The target was a DUF433 domain-containing protein from the Bacteroidota/Chlorobiota group.

Target sequence: MSEQELLSRIKIVPGVCGGRPTVRGLRITVSNILELLAGGMTELKILEEYPYLEREDIQACLNYASRLSSFSSEPLAATQV

Starting minibinder sequence: SREKLRRKIRIFRIVYGAILRNIKELKEKGVLDEESYKNWMSLKKHGEKNLKKLEEIAKEMAAQ

Modelled complex:
Amino acid sequence: MSEQELLSRIKIVPGVCGGRPTVRGLRITVSNILELLAGGMTELKILEEYPYLEREDIQACLNYASRLSSFSSEPLAATQV
Amino acid sequence: SREKLRRKIRIFRIVYGAILRNIKELKEKGVLDEESYKNWMSLKKHGEKNLKKLEEIAKEMAAQ
Repeated sequence: MSEQELLSRIKIVPGVCGGRPTVRGLRITVSNILELLAGGMTELKILEEYPYLEREDIQACLNYASRLSSFSSEPLAATQV
Repeated sequence: SREKLRRKIRIFRIVYGAILRNIKELKEKGVLDEESYKNWMSLKKHGEKNLKKLEEIAKEMAAQ
């Protein structure tokens, strides 16, 4: 799956999870996935426990987070997570 | 702001750590195909650059 296709998996839908970035508009946010990863879970473990997720969803969340972490000029007031 | 920088550093450490951990496990289990390998290597490369940049900015702010 291309990087562009990975980015398309992240949806911001009004009324879903408070408008936060979600995986394909499902009720799971990029932050939710990052919290699982921070707790030590890996792609394989997350997919095992959340069968509606795909391996590309995990990669998409990390890709999205990496773009937010990419530095732009200071201040970063226009950046939203 | 310093709060936004601290948040970015925390997010970045989570992302970079997760990337390394996933690469290790997928390689150990023999399930890292060519497409997935390319994606993970790209994530690792960008993570290293971001960490270096954020650490430089934090160092400069602390020196002021």

All structures and binding effects described here were computed, not measured.

## Design 1: Glutamate at 50

The first mutation put glutamate in place of Asn50, which reached from the binder's second helix to hydrogen-bond with the backbone of target Ser66. The binder was now predicted to bind less readily, so the starting sequence remained the baseline. No reliable bound structure emerged, but glutamate may have failed to replace asparagine as a hydrogen-bond donor.

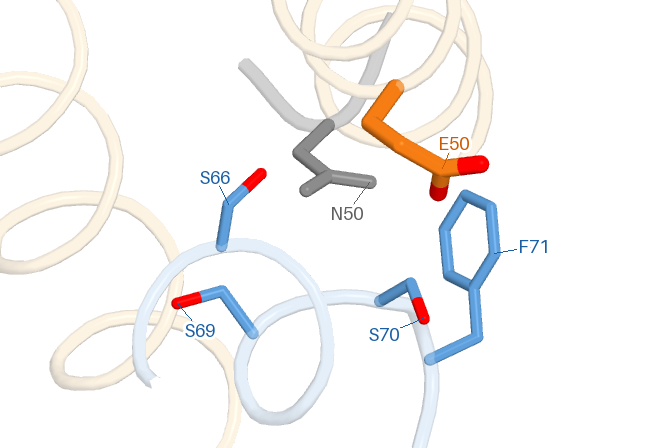
Glutamate (orange) in place of Asn50 (gray), with target Ser66, Ser69, Ser70 and Phe71 in blue. Here and below, any dashes link polar atoms that lie close in one sampled model; the text follows the consensus of the predictions, so the two can differ.

## Design 2: Histidine at 50

Histidine in place of Asn50 altered the same link to target Ser66. Against the baseline, it likely lost heavily on predicted binding. The complex was again uncertain. Since histidine can donate hydrogen bonds, the two results suggested that asparagine's compact shape mattered too.

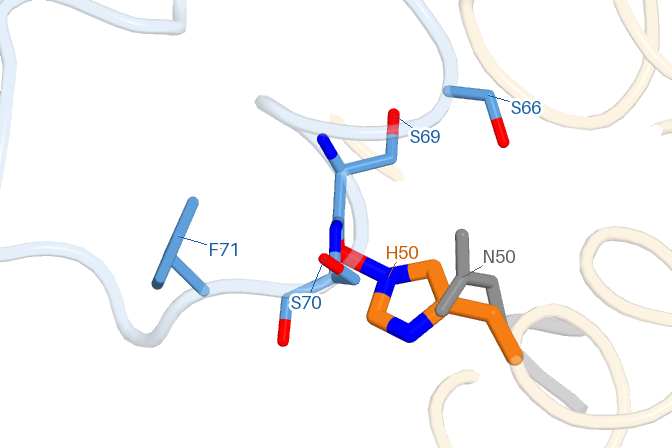
Histidine in place of Asn50, with target Ser66, Ser69, Ser70 and Phe71.

## Design 3: Histidine at 22

On the binder's first helix, histidine went in place of Asn22, which touched target Thr42 and hydrogen-bonded to the backbone of target Glu43. Computed binding was greatly diminished. The binder could not be placed with confidence; perhaps a ring was too bulky so near the target's backbone.

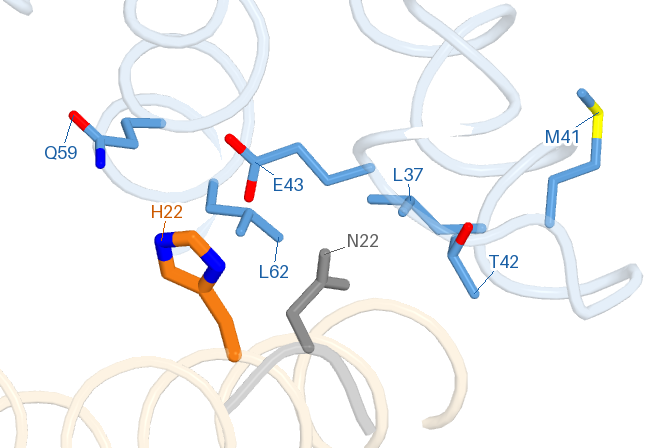
Histidine in place of Asn22, with target residues including Thr42 and Glu43.

## Design 4: Tryptophan at 43

Tryptophan in place of Leu43 enlarged a second-helix side chain that rested against target Leu62 and Asn63. Per the model, this probably lowered affinity. With no dependable structure to inspect, crowding by the broad indole ring was only a plausible explanation.

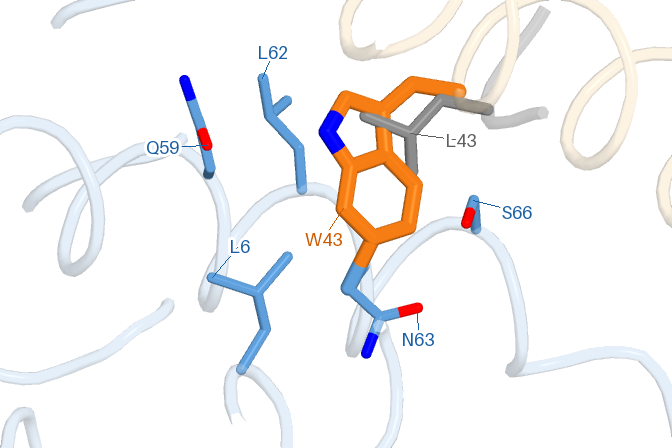
Tryptophan in place of Leu43, with target residues including Leu62 and Asn63.

## Design 5: Tryptophan at 7

Early in the first helix, tryptophan went in place of Arg7, which lay against target Val81. The binder was now expected to bind more readily, and this design became the baseline.

Trp7 itself made no lasting target contact. Elsewhere, binder Ile11, Phe12 and Val15 gained contacts with target Leu76, Arg67 and Ala65, respectively. The benefit may therefore have been indirect, arising from how the helix settled against the target.

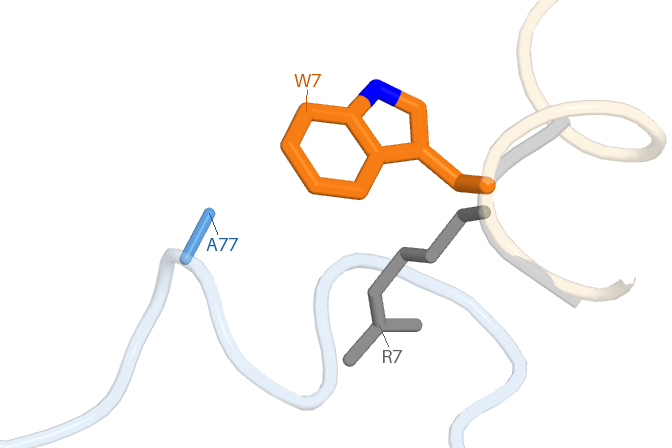
Tryptophan in place of Arg7, with target Ala77 and the old binder laid onto the new pose.

## Design 6: Tyrosine at 39

Tyrosine in place of Asn39 changed a second-helix residue that hydrogen-bonded to target Gln59. It likely fell far behind the baseline in predicted binding. No trustworthy arrangement was found, though a long aromatic side chain would probably struggle to reproduce a short amide's bond.

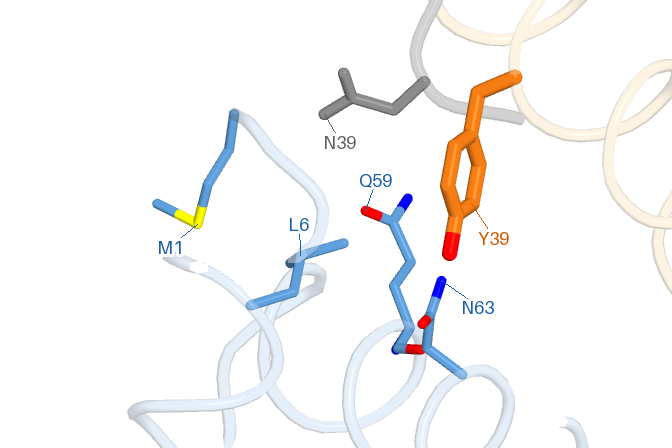
Tyrosine in place of Asn39, with target Met1, Leu6, Gln59 and Asn63.

## Design 7: Tyrosine at 25

Next came tyrosine in place of Glu25, a first-helix residue that both touched and hydrogen-bonded to target Thr42. Modelled binding was diminished. The ring lay against target Thr42 and Leu44 but made no hydrogen bond, suggesting that extra packing did not repay the lost polar contact.

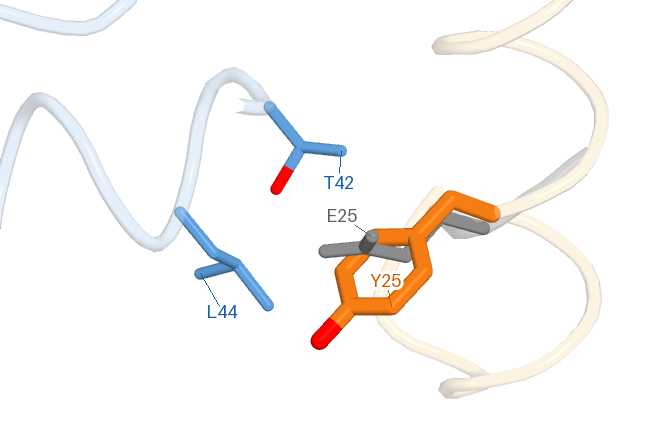
Tyrosine in place of Glu25, with target Thr42 and Leu44.

## Design 8: Tyrosine at 14

Tyrosine in place of Ile14 put a ring where the first helix met target Ala38. According to the model, affinity probably dropped sharply. The new contacts could not be established, but alanine lets a neighbouring helix come close, which may have left little room for tyrosine.

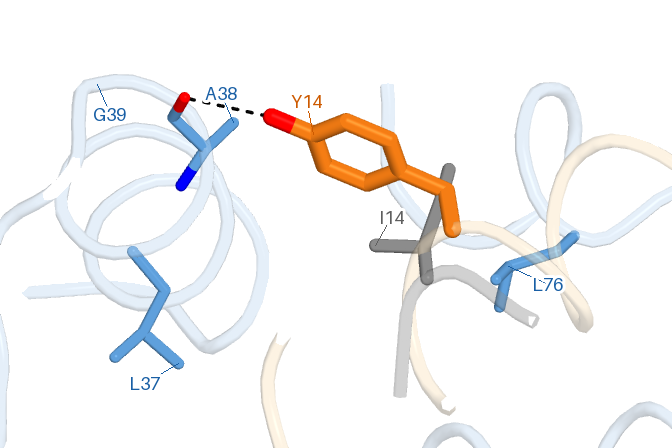
Tyrosine in place of Ile14, with target Leu37, Ala38, Gly39 and Leu76.

## Design 9: Aspartate at 25

Aspartate in place of Glu25 shortened the acidic side chain bonded to target Thr42. The binder was predicted to bind about as before, and the baseline kept glutamate. Aspartate retained both the hydrogen bond and the packing. Set beside the tyrosine result, this suggested that the bond mattered more than exact length.

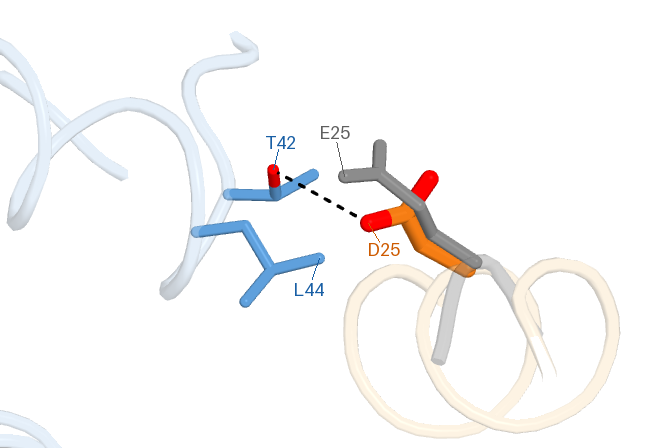
Aspartate in place of Glu25, with target Thr42 and Leu44.

## Design 10: Histidine at 21

Histidine went in place of Arg21, which extended from the first helix to hydrogen-bond with the backbone of target Leu37. Against the baseline, it likely lost on computed binding. Histidine touched target Thr42 instead, presumably being too short to make the backbone bond.

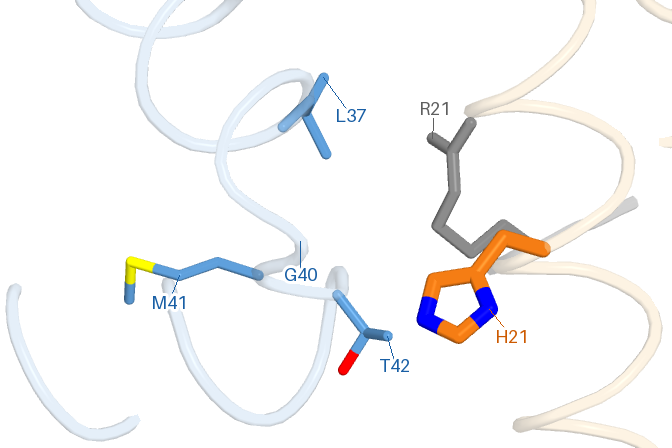
Histidine in place of Arg21, with target Leu37, Gly40, Met41 and Thr42.

## Design 11: Alanine at 15

Alanine in place of Val15 trimmed a first-helix side chain nestled against target Leu62 and Ala65. Predicted binding was severely diminished. No convincing complex resulted; removing valine's methyl groups may have left a gap in this hydrophobic patch.

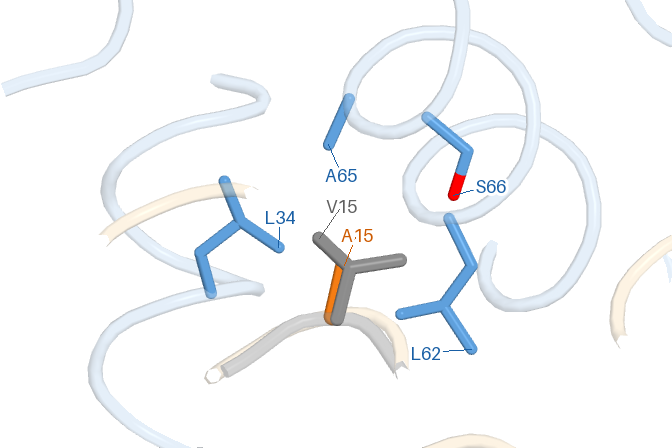
Alanine in place of Val15, with target Leu34, Leu62, Ala65 and Ser66.

## Design 12: Glutamate at 53

Glutamate in place of Lys53 reversed the charge of a second-helix residue that only grazed target Leu68. Per the model, the mutation probably reduced affinity.

Glu53 found no steady partner. Binder Lys4 gained a contact with target Pro75, and binder Phe12 traded target Arg67 for Ser69. However, binder Lys8 lost its hydrogen bond to the backbone of target Leu68, and binder Ile11 left target Leu76. These distant changes may have been the cost, since local contacts explained little.

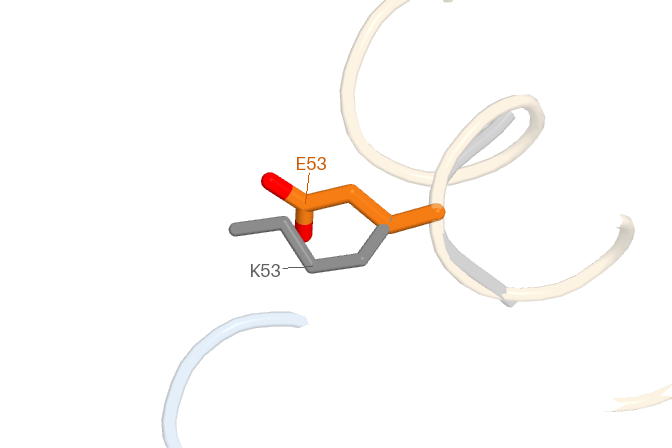
Glutamate in place of Lys53, with the old binder laid onto the new pose.

## Design 13: Lysine at 31

In the loop joining the binder's helices, lysine went in place of Val31, which leaned on target Leu44. The binder was expected to bind much as before, and valine stayed. Lysine merely brushed Leu44, binder Phe12 and Val15 shed some contacts, and binder Asn39 met target Leu6. The gains and losses may have balanced.

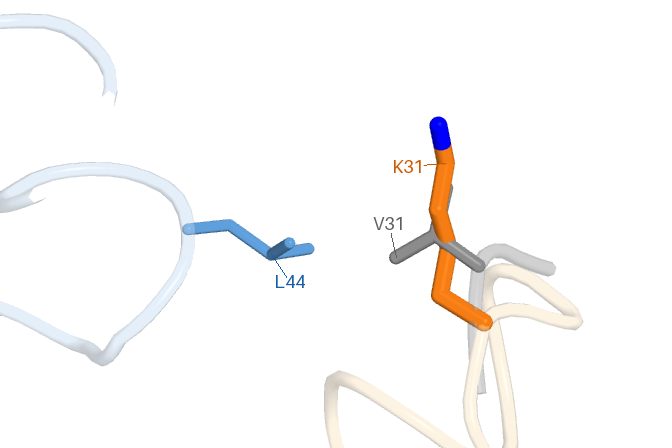
Lysine in place of Val31, with target Leu44.

## Design 14: Glutamate at 50, with Trp7

Glutamate in place of Asn50 was tried again, now on the Trp7 baseline, where the asparagine touched target Leu68 and bonded to the backbone of target Ser66. It likely lost on modelled binding by a wide margin.

Glu50 only skimmed target Ser66 and Ser69, while binder Lys8 and Ile11 lost their holds on target Leu68 and Leu76. New contacts from binder Phe12 and His46 apparently could not compensate. The missing bond to Ser66 supported a preference for a small, neutral donor here.

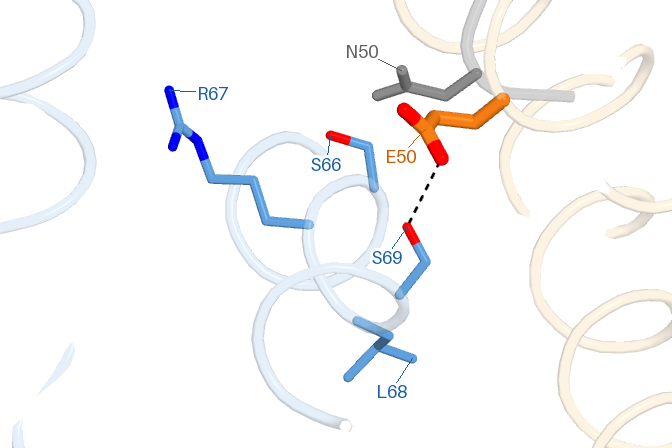
Glutamate in place of Asn50, with target Ser66, Arg67, Leu68 and Ser69.

## Design 15: Phenylalanine at 9

Phenylalanine went in place of Ile9, a first-helix residue with no consistent target contact. Predicted binding was enhanced, and Phe9 joined Trp7 in the baseline.

The binder shifted, bringing its Phe9, Leu5 and Lys8 against target Phe71. Binder Ile11 moved from target Leu76 to Ser69, while binder Lys8 and Phe12 released target Leu68 and Ser66, respectively. A hydrophobic cluster around the two aromatic rings plausibly outweighed those losses.

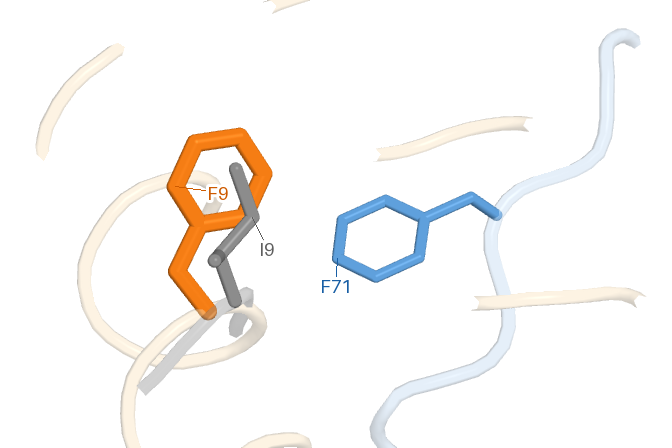
Phenylalanine in place of Ile9, with target Phe71 and the old binder laid onto the new pose.

## Design 16: Leucine at 9

Leucine in place of Phe9 offered target Phe71 an aliphatic partner instead of an aromatic one. The model indicated a probable steep fall in affinity. Leucine made no stable contact, binder Leu5 and Lys8 came away from Phe71, and Lys8 lost a hydrogen bond to the backbone of target Ser70. As neither leucine nor isoleucine engaged the target, the ring's reach and flat face seemed to matter beyond hydrophobicity alone.

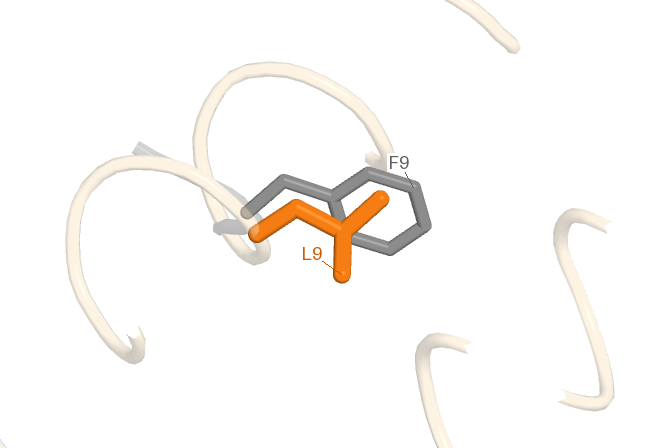
Leucine in place of Phe9, with the old binder laid onto the new pose.

## Design 17: Tyrosine at 40

Tyrosine went in place of Trp40, a second-helix residue that hydrogen-bonded to target Glu43 and lay against it and target Gln59 and Leu62. The binder was now predicted to bind more readily, so Tyr40 was carried forward.

Tyrosine kept the bond and the contacts with Gln59 and Leu62, while binder Asn22 took over packing against Glu43. The smaller ring may have fitted more comfortably, although binder Phe12, Val15 and Asn39 lost some packing, so the contacts did not fully explain the gain.

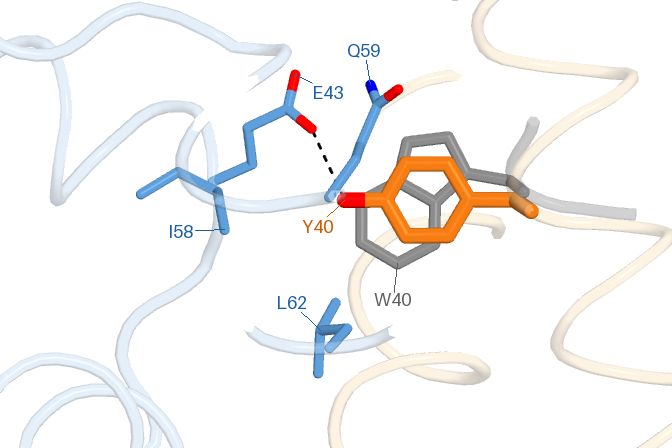
Tyrosine in place of Trp40, with target Glu43, Ile58, Gln59 and Leu62.

## Design 18: Isoleucine at 15

Isoleucine in place of Val15 added a carbon to a side chain now seated against target Ala65 and Ser66. It likely trailed the baseline badly in computed binding.

Ile15 retained only Ala65. Binder Val31 and Ser36 gained hydrogen bonds to target Arg55, but binder Leu5, Trp7 and Lys8 lost contacts with target Phe71, Leu68 and Ser69. Together with the alanine result, this implied a space closely matched to valine.

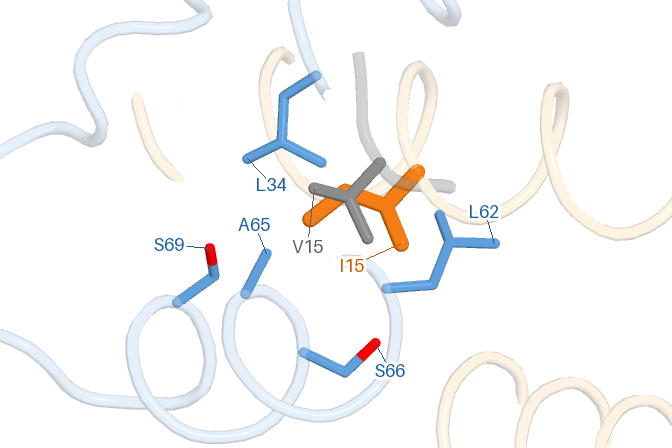
Isoleucine in place of Val15, with target residues including Leu62, Ala65 and Ser66.

## Design 19: Tyrosine at 12

Tyrosine in place of Phe12 added a hydroxyl to a first-helix ring that lightly touched target Ser69. Per the model, this probably lowered affinity greatly.

Tyr12 pressed against Ser69 and hydrogen-bonded to its backbone, but binder Trp7, Lys8 and Phe9 parted from target Leu68, Ser69 and Phe71. The new bond may have come at the expense of more valuable packing.

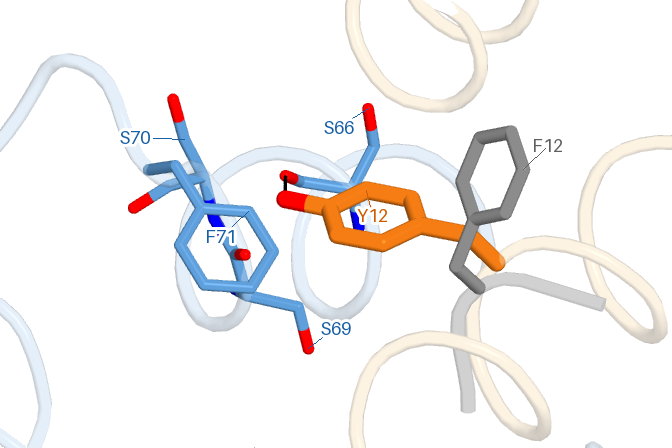
Tyrosine in place of Phe12, with target Ser66, Ser69, Ser70 and Phe71.

## What the predictions favored

Design 17 was the best overall, with tryptophan in place of Arg7, phenylalanine in place of Ile9 and tyrosine in place of Trp40. It was predicted to bind far better than the start, through a confidently modelled interface.

Final sequence: SREKLRWKFRIFRIVYGAILRNIKELKEKGVLDEESYKNYMSLKKHGEKNLKKLEEIAKEMAAQ

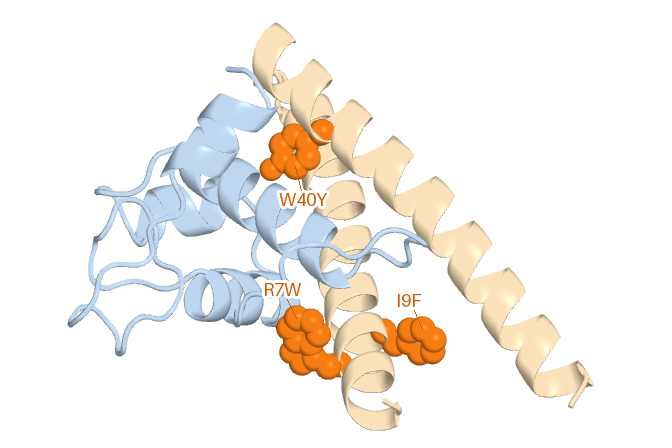
The final complex, with the target pale blue, the binder pale orange, and binder Trp7, Phe9 and Tyr40 as orange spheres.

The predictions favored surrounding target Phe71 with an aromatic ring at binder position 9, supported by binder Leu5, Lys8, Asn50, Lys53 and Ile57. They also favored tryptophan at 7, which ultimately met target Leu68 and Val81, and tyrosine at 40, which combined packing with a hydrogen bond to target Glu43. Against the target's helices, the moderately sized aliphatic side chains of binder Ile14, Val15 and Leu43 fared best.

Among the binder's polar residues, the predictions preferred Arg21, Asn22 and Asn50 for bonding to the target's backbone, Asn39 for target Gln59, and either acid at 25 for target Thr42. Loop position 31 tolerated lysine. They argued against rings at 14, 21, 22, 25, 39, 43 and 50, glutamate at 50 or 53, resizing Val15, and adding a hydroxyl to Phe12, where a new hydrogen bond came with lost packing nearby.